# Designing a minibinder against an Adhaeribacter JAB domain

A phenylalanine marks the middle of the site on this target, a JAB domain-containing protein from Adhaeribacter. It sits on a strand flanked by a helix and loops, and a 70-residue minibinder is modelled against that surface. Every structure here, and every gain, loss or tie, is a computational estimate rather than a measurement.

Target sequence, possibly one domain of the full protein: MNKKINTVREIRLQYRSRITREAPVITTSEEAYQVLKNYYDPDYLGIREEIIILYLNNANKVLGVYRGFSGGMTATVVDIRLILAVALKGLSTGIIISHNHPSGSLTASEADKKLTHQLKKAGELFGIKVLDHVIVSPQGTFLSFADEGLL

Starting binder: FLRPDDELIEEFDADETVFTLRDGTPRTAPARVRIYRGNDGDDERFVFIIELFLPGQPPLTVEVEVIFFR

Predicted starting complex, target first:
């Protein structure tokens, strides 16, 4: 353990490894966007950045979702370790990350590219693939890193 | 993200929590982590409230919600 925790409440993450309901299957960037948009609050798409991550198995079925927001006004904060820890707990082999640009710009910044590549490199050590990074606009449009060759 | 029915299941301090700024730069800070467990229908749900203690600034709060589909 790289941190000390109370042994009475030590995390034994039993996901119960079986999906009992029909899960979305994602094979295209458009399908990814249609799932992702349901998790963004439409009242905030033009106001603040949020991070939505979909966790997938080898069959591209969605096993879970991560929704992140930082309240600070000076920086957007991402914890790559938490993102990957969730993937491991859920027995996921793929992730699709996304964030919105409140401005409506669909241009991937150098910062977006750098973060994506770091997460991709870290995930490879655990057998977790970054399948795409999707930028979402308030206007119902998106950019896919995979479609644009930016992964 | 907290709901009235969510149950605090873990609370701990971390002396050095590594986090990544939007530009990919790793930083460290002391943190307090609170983990809550709940449900979203039949799905298991977790909420993380992470306070990063930055020198000379109010704590930066990060909220994360995770839902594992059943």
């Amino acid at each position: 353990m790289n941190k000390k925790i109370n042994t009475v409440r030590e995390i034994r993450l039993q996901y119960r490894s079986r999906i009992t309901r029909e899960a979305p299957v994602i094979t295209t960037s458009e399908e990814a966007y249609q799932v992702l948009k349901n998790y963004y609050d439409p009242d905030y798409l033009g106001i603040r950045e949020e991070i939505i991550i979909l966790y997938l198995n080898n069959a591209n079925k969605v096993l879970g979702v991560y929704r992140g927001f930082s309240g600070g006004m000076t920086a957007t904060v991402v914890d790559i370790r938490l993102i990957l820890a969730v993937a491991l707990k859920g027995l996921s082999t793929g992730i699709i990350i996304s964030h919105n640009h409140p401005s409506g710009s669909l241009t991937a910044s150098e910062a977006d590219k750098k973060l994506t590549h770091q997460l991709k490199k870290a995930g490879e050590l655990f057998g977790i693939k970054v399948l795409d990074h999707v930028i979402v606009s308030p206007q119902g449009t998106f950019l896919s890193f995979a479609d644009e060759g930016l992964l | 993200f907290l709901r009235p029915d969510d149950e605090l299941i873990e609370e701990f301090d971390a002396d050095e929590t590594v986090f990544t700024l939007r530009d990919g730069t790793p930083r460290t800070a002391p943190a307090r982590v609170r983990i809550y467990r709940g449900n979203d229908g039949d799905d298991e749900r977790f909420v993380f409230i992470i306070e990063l203690f930055l020198p000379g600034q109010p704590p930066l709060t990060v909220e994360v919600e995770v839902i594992f589909f059943r």

The binder's fourth strand pairs with the target strand running from Leu63 through Phe69, while a binder loop lies along target Thr76 to Val78. Each design is made from the baseline, the best binder so far, and compared with it. All substitutions are in the binder, and target residues are marked as such.

## 1. What does tryptophan in place of Glu63 do?

Glu63, on the fourth strand, meets target Phe69 only through backbone hydrogen bonding. The substitution is favored by the calculation and becomes the baseline. Tryptophan keeps the backbone pairing and also rests against Phe69, while binder Leu60 gains contact with target Gly71. Covering the target's aromatic ring with a broad nonpolar side chain probably explains the gain.

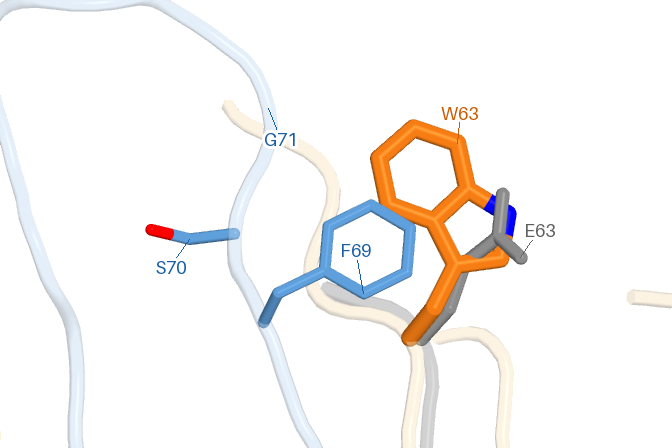
Tryptophan in place of Glu63 beside target Phe69, Ser70 and Gly71, with the old side chain gray, the new one orange and the target blue. Dashes in these pictures mark polar contacts in a single prediction; the description keeps to bonds found in a majority of the models.

## 2. What about methionine in place of Glu11 and tryptophan in place of Phe68?

Glu11, on the first strand, has no lasting target contact. Phe68, ending the fourth strand, lies against target Val86, Lys89 and Gly90. The prediction is about level, so the baseline stays. Met11 finds no partner, while Trp68 trades Lys89 for target Tyr55, Leu63 and Gly64. The patch seems to accept a larger ring without rewarding it.

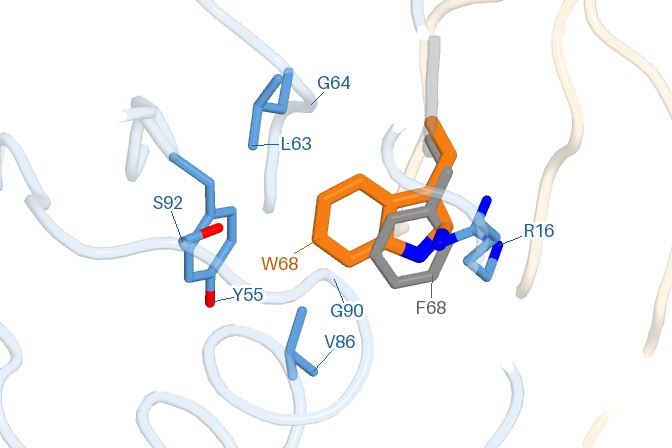
Tryptophan in place of Phe68, with target Tyr55, Leu63, Gly64, Val86 and Gly90.

## 3. How do valine in place of Asp23 and tryptophan in place of Phe69 fare?

Both are loop positions. Asp23 grazes target Ala111, and binder Phe69 covers target Val62 through Val65, hydrogen bonding to the Leu63 backbone. This design comes out behind in the prediction and is dropped. Val23 still only grazes Ala111. Trp69 leaves target Val65 and reaches Arg21, Pro24 and Tyr39. The wider contact does not explain the loss, and neither substitution can be blamed alone.

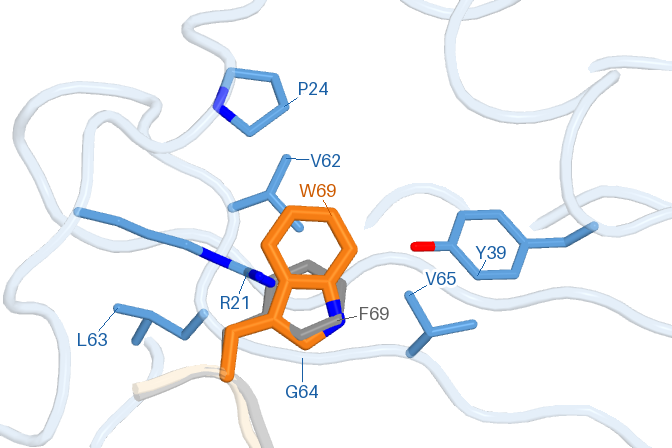
Tryptophan in place of Phe69, with target Arg21, Pro24, Tyr39 and Val62 through Val65.

## 4. What follows from arginine in place of Ile67?

Ile67, on the fourth strand, pairs with the backbone of target Val65 and leans on that residue. The result is inferior by the score, and isoleucine stays. Arginine preserves the backbone pairing but loses the packing. A branched, nonpolar side chain probably suits both the strand and the neighboring valine better than a flexible, charged one.

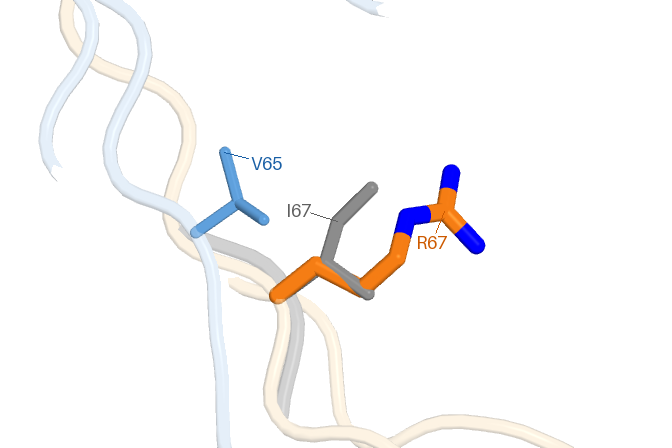
Arginine in place of Ile67, next to target Val65.

## 5. What happens with valine in place of Trp63?

Trp63 meets target Phe69 through both backbone and side chain. Valine is disfavored by the calculation and is not kept. Only the backbone pairing survives, as with the original glutamate. Being nonpolar is apparently not enough, and the side chain must also reach the target's ring.

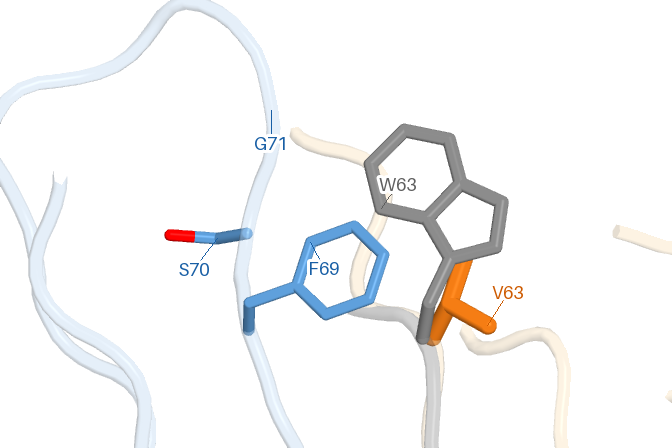
Valine in place of Trp63, with target Phe69, Ser70 and Gly71.

## 6. What comes of asparagine in place of Thr17 and isoleucine in place of Thr20?

Thr17, on the first strand, brushes target Asp79 and Arg81. Thr20, in the following loop, pairs with the backbone of target Val78. The calculation finds little difference, and the baseline holds. Asn17 hydrogen bonds to target Arg81, and Ile20 adds packing on target Ile80, yet these contacts bring no net predicted benefit.

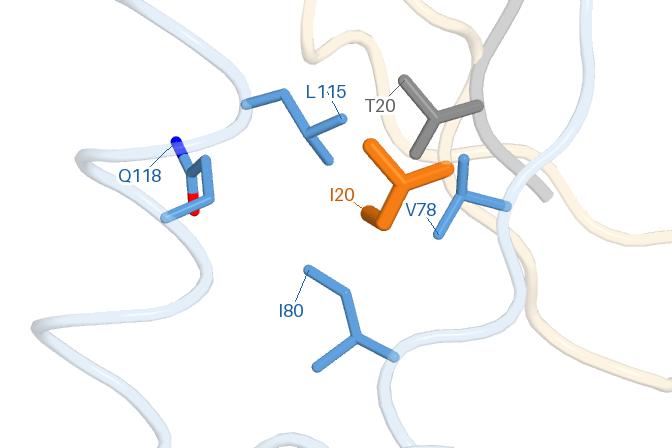
Isoleucine in place of Thr20, with target Val78, Ile80, Leu115 and Gln118.

## 7. What about asparagine in place of Ile9 and glutamine in place of Thr17?

On the first strand, Ile9 has no persistent partner, and Thr17 lightly touches target Asp79 and Arg81. The pair is computed to be neutral and is left behind. Asn9 remains unengaged, while Gln17 hydrogen bonds to target Asp79. A polar contact here may simply replace one that water already supplies.

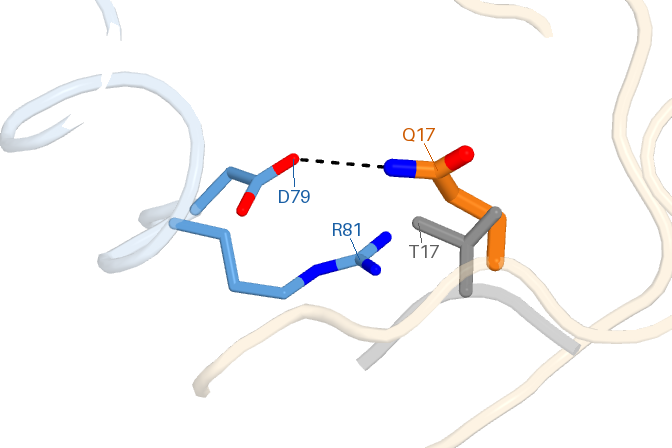
Glutamine in place of Thr17, near target Asp79 and Arg81.

## 8. What does aspartate in place of Phe1 do?

Phe1, at the binder's N-terminus, rests on target Phe69 in the baseline. The design ties in the prediction, so phenylalanine stays. Aspartate makes no stable contact, which suggests that the terminal ring contributes little.

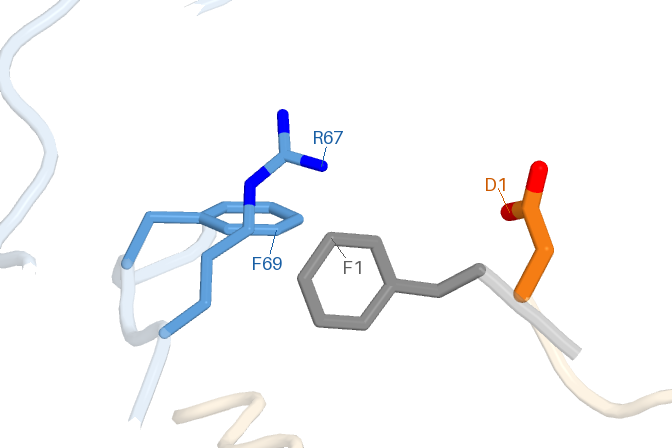
Aspartate in place of Phe1, with target Arg67 and Phe69.

## 9. And arginine in place of Phe1?

The same ring against target Phe69 now gives way to a positive charge. By the score the two binders are comparable, and the baseline remains. Arginine also settles on no partner. Tolerance of either charge fits a terminus that can turn toward solvent.

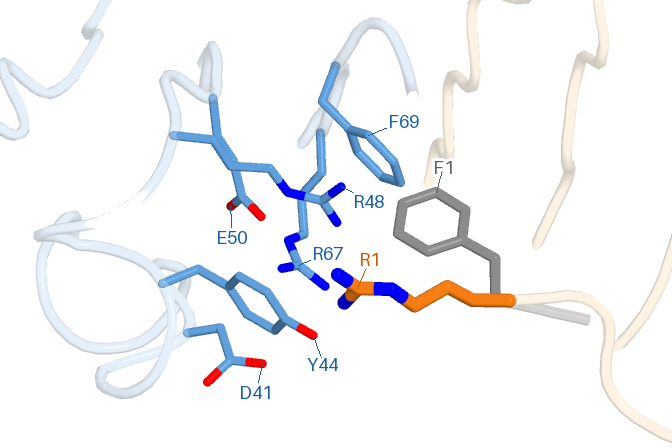
Arginine in place of Phe1, with target Asp41, Tyr44, Arg48, Glu50, Arg67 and Phe69.

## 10. How does leucine in place of Phe69 fare?

Binder Phe69 spans target Val62 through Val65 and pairs with the Leu63 backbone. The calculation shows no clear preference, so phenylalanine is retained. Leucine keeps the pairing and packs on target Val62 and Leu63 only. A smaller nonpolar side chain appears sufficient.

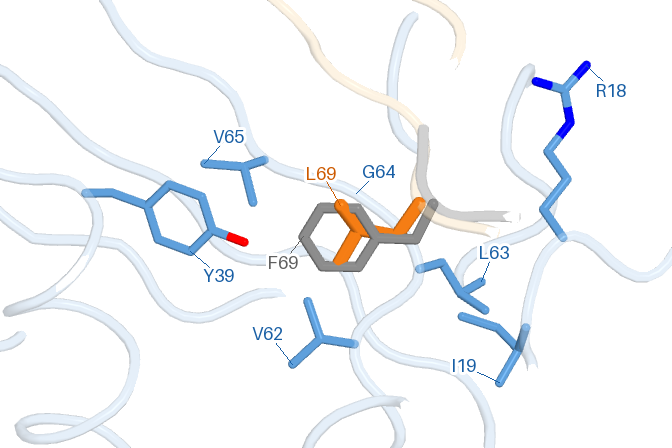
Leucine in place of Phe69, with target Ile19, Tyr39 and Val62 through Val65.

## 11. And asparagine in place of Phe69?

This replaces the ring covering target Val62 through Val65 with a small amide. The substitution is computed to be strongly unfavorable and is discarded. Asparagine keeps the Leu63 pairing and hydrogen bonds to the backbone of target Val62, but the packing disappears. Binder Phe46 and Phe68 also lose target Lys89. Since similarly sized leucine is tolerated, polarity is the likely problem.

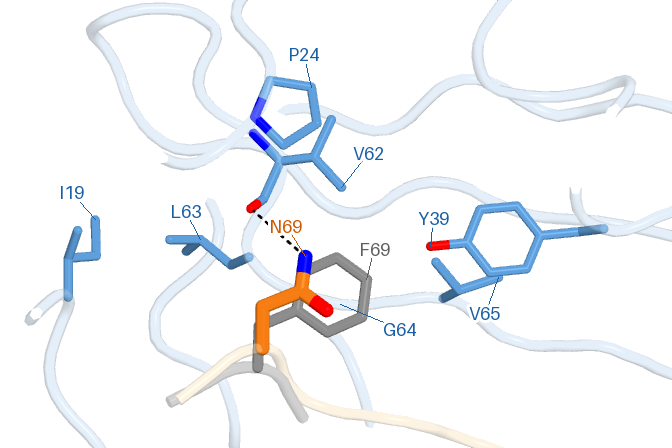
Asparagine in place of Phe69, with target Ile19, Pro24, Tyr39 and Val62 through Val65.

## 12. What follows from aspartate in place of Pro4 and leucine in place of Glu16?

Neither Pro4, in the opening loop, nor Glu16, on the first strand, holds a target contact. The pair comes out ahead in the prediction and becomes the baseline.

Asp4 stays unengaged and Leu16 only skims target Asp79 and Arg81, but the nearby binder loop shifts. Phe19 takes over backbone pairing with target Val78 and moves onto target Ile80, leaving target Val77 to binder Val18. Binder Arg22 loses its salt bridge to target Glu49. The new seating may account for the gain, though neither substitution is tested alone.

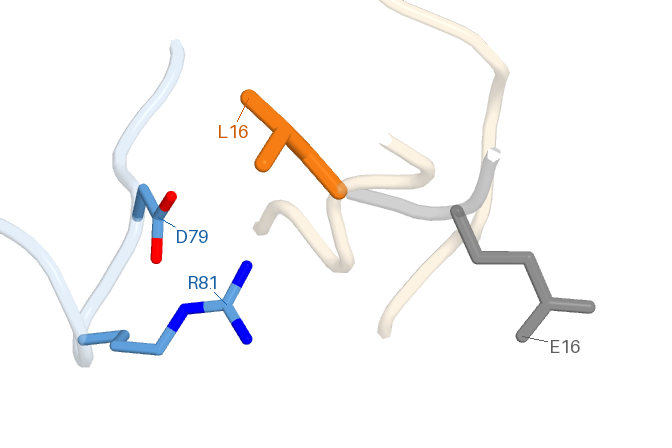
Leucine in place of Glu16 near target Asp79 and Arg81, with the old binder laid onto the new pose.

## 13. What about valine in place of Phe46 and isoleucine in place of Val62?

Phe46, on the third strand, touches target Lys89, and binder Val62, on the fourth, touches target Val77. The prediction hardly moves, and neither substitution is kept. Ile62 maintains its contact. Val46 loses Lys89, which instead forms a salt bridge with binder Glu44, possibly compensating.

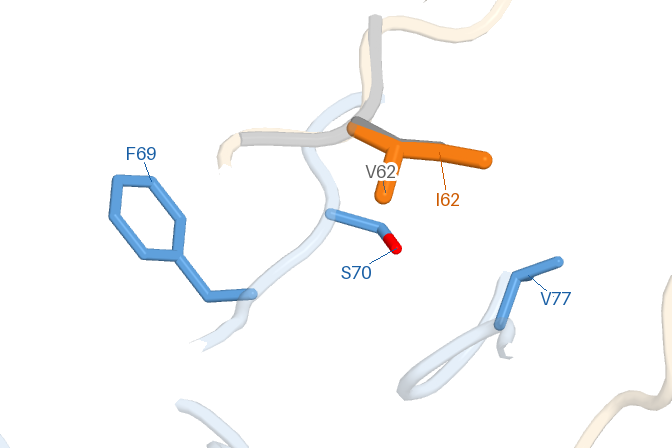
Isoleucine in place of Val62, with target Phe69, Ser70 and Val77.

## 14. How do leucine in place of Phe1 and phenylalanine in place of Val62 fare?

Phe1 lies against target Phe69, and binder Val62 against target Val77. The design is equivalent by the score, leaving the baseline unchanged. Leu1 makes no lasting contact, while Phe62 keeps target Val77 and adds Ser70. Position 62 seems to have room for nonpolar side chains of several sizes.

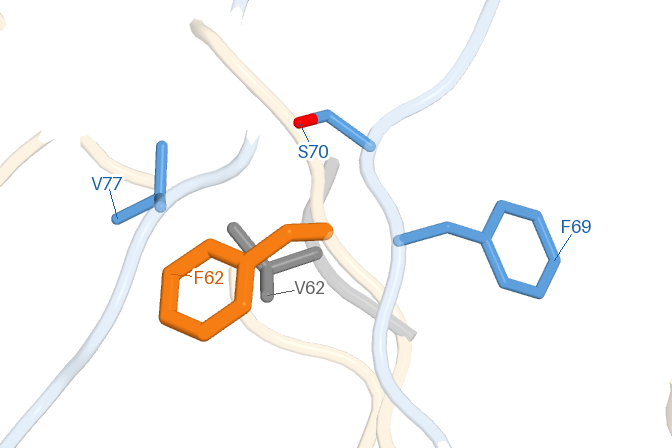
Phenylalanine in place of Val62, with target Phe69, Ser70 and Val77.

## 15. What does arginine in place of Phe68 do?

Phe68 sits against the target helix at Val86, Lys89 and Gly90. Arginine is heavily disfavored by the calculation and is set aside. It loses that packing and brings a positive charge close to target Lys89, while binder Val64 loses target Leu82. Repulsion and an uncovered nonpolar patch probably both contribute, consistent with tryptophan being tolerated here.

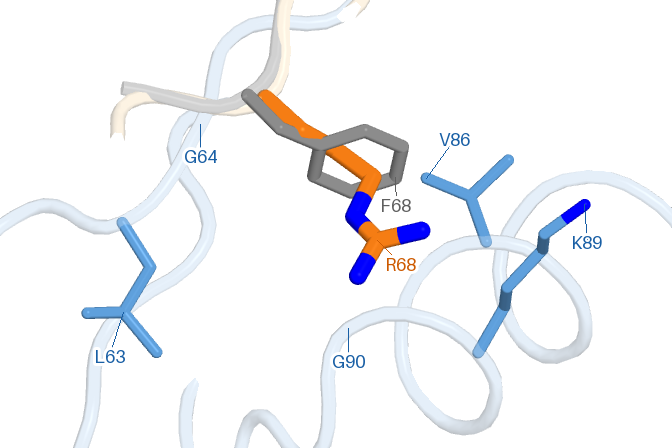
Arginine in place of Phe68, with target Leu63, Gly64, Val86, Lys89 and Gly90.

## 16. What comes of glutamate in place of Arg22 and isoleucine in place of Val62?

In the shifted loop, Arg22 rests on target Ala75, while binder Val62 contacts target Val77. The pair is computed to make little difference and is not adopted. Glu22 only brushes target Ala75 and Ala111, and Ile62 keeps Val77. With the earlier salt bridge already gone, charge at position 22 seems unimportant.

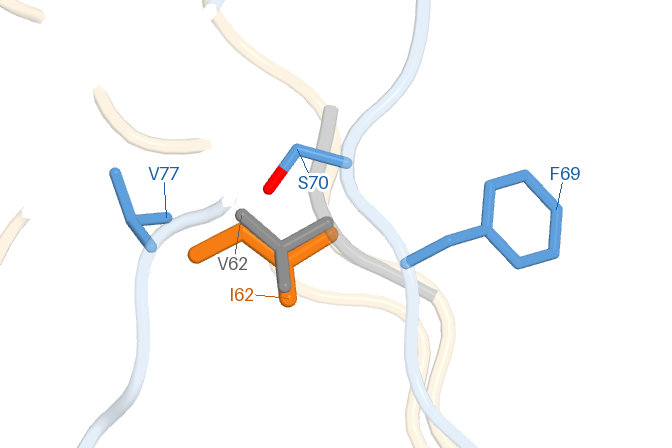
Isoleucine in place of Val62, with target Phe69, Ser70 and Val77.

## 17. What happens with lysine in place of Arg22?

Arg22 packs against target Ala75, and lysine conserves its charge. This design draws level in the prediction, so arginine stays. Lysine has only glancing contact with target Ala75 and Ala111, suggesting that the lost packing matters little.

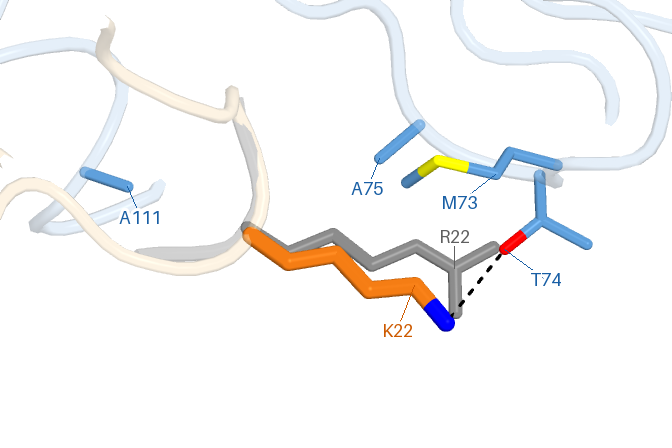
Lysine in place of Arg22, with target Met73, Thr74, Ala75 and Ala111.

## 18. What about tryptophan in place of Phe1 and tyrosine in place of Asp15?

Phe1 touches target Phe69, and Asp15, on the first strand, grazes target Arg81. The calculation favors neither binder, and the baseline stands. Trp1 covers target Arg67 as well as Phe69, while Tyr15 finds no steady partner. The terminus again appears to have little influence.

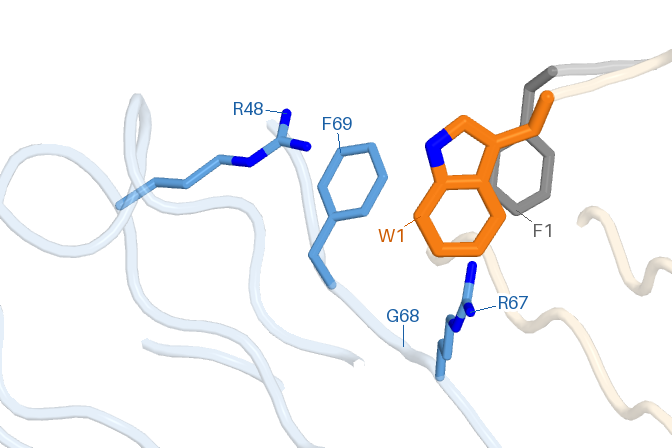
Tryptophan in place of Phe1, with target Arg48, Arg67, Gly68 and Phe69.

## 19. How do glutamine in place of Leu16 and lysine in place of Arg22 fare?

Leu16 skims target Asp79 and Arg81, and Arg22 lies on target Ala75. The combination is inferior by the score and is not kept. Gln16 only grazes Arg81, and the loop returns to its earlier register. Binder Thr20 pairs with target Val78, Phe19 leaves target Ile80, and Lys22 forms a salt bridge with target Glu49. Because lysine alone is neutral, glutamine is the likelier cause, perhaps by unseating the loop.

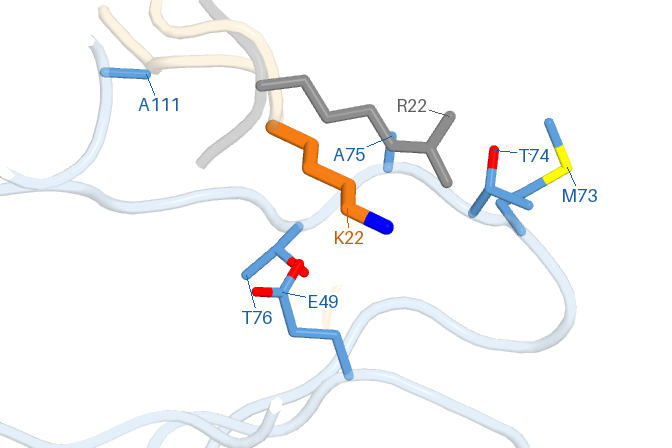
Lysine in place of Arg22, with target Glu49, Ala75, Thr76 and Ala111.

## What this target wants from a binder

The best binder is design 12, which carries Asp4, Leu16 and Trp63. It comes out far ahead of the start in the prediction, with a confidently modelled interface.

Final binder: FLRDDDELIEEFDADLTVFTLRDGTPRTAPARVRIYRGNDGDDERFVFIIELFLPGQPPLTVWVEVIFFR

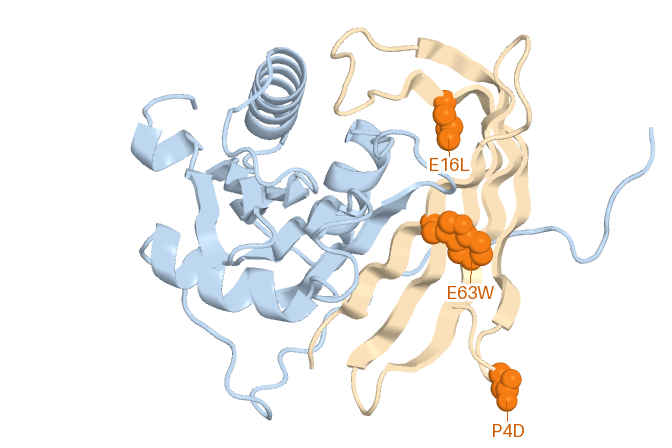
The final complex, with the target pale blue, the binder pale orange and side chains that differ from the start as orange spheres.

The predictions favor a binder strand paired with the target's backbone from Leu63 to Gly71 and lined with nonpolar side chains. Binder position 63 does best with tryptophan, which reaches target Phe69, and position 67 prefers isoleucine to arginine beside target Val65. Position 68 suits an aromatic ring against target Val86 and Gly90. Position 69 accepts phenylalanine or leucine over target Val62 and Leu63. Binder Phe48, Val64 and Val66 also cover the target helix, though they are never varied.

The predictions also favor the loop register that puts binder Phe19 on target Ile80, Leu115 and Gln118, and Leu21 against target Glu49 and His99. That arrangement accompanies leucine at position 16. Positions 1 and 22 tolerate either charge, and position 62 takes several nonpolar residues.

The largest computed penalties come from a positive charge at position 68, near target Lys89, and a small polar residue at position 69. Avoid those, and do not assume that an added hydrogen bond or salt bridge will raise predicted affinity.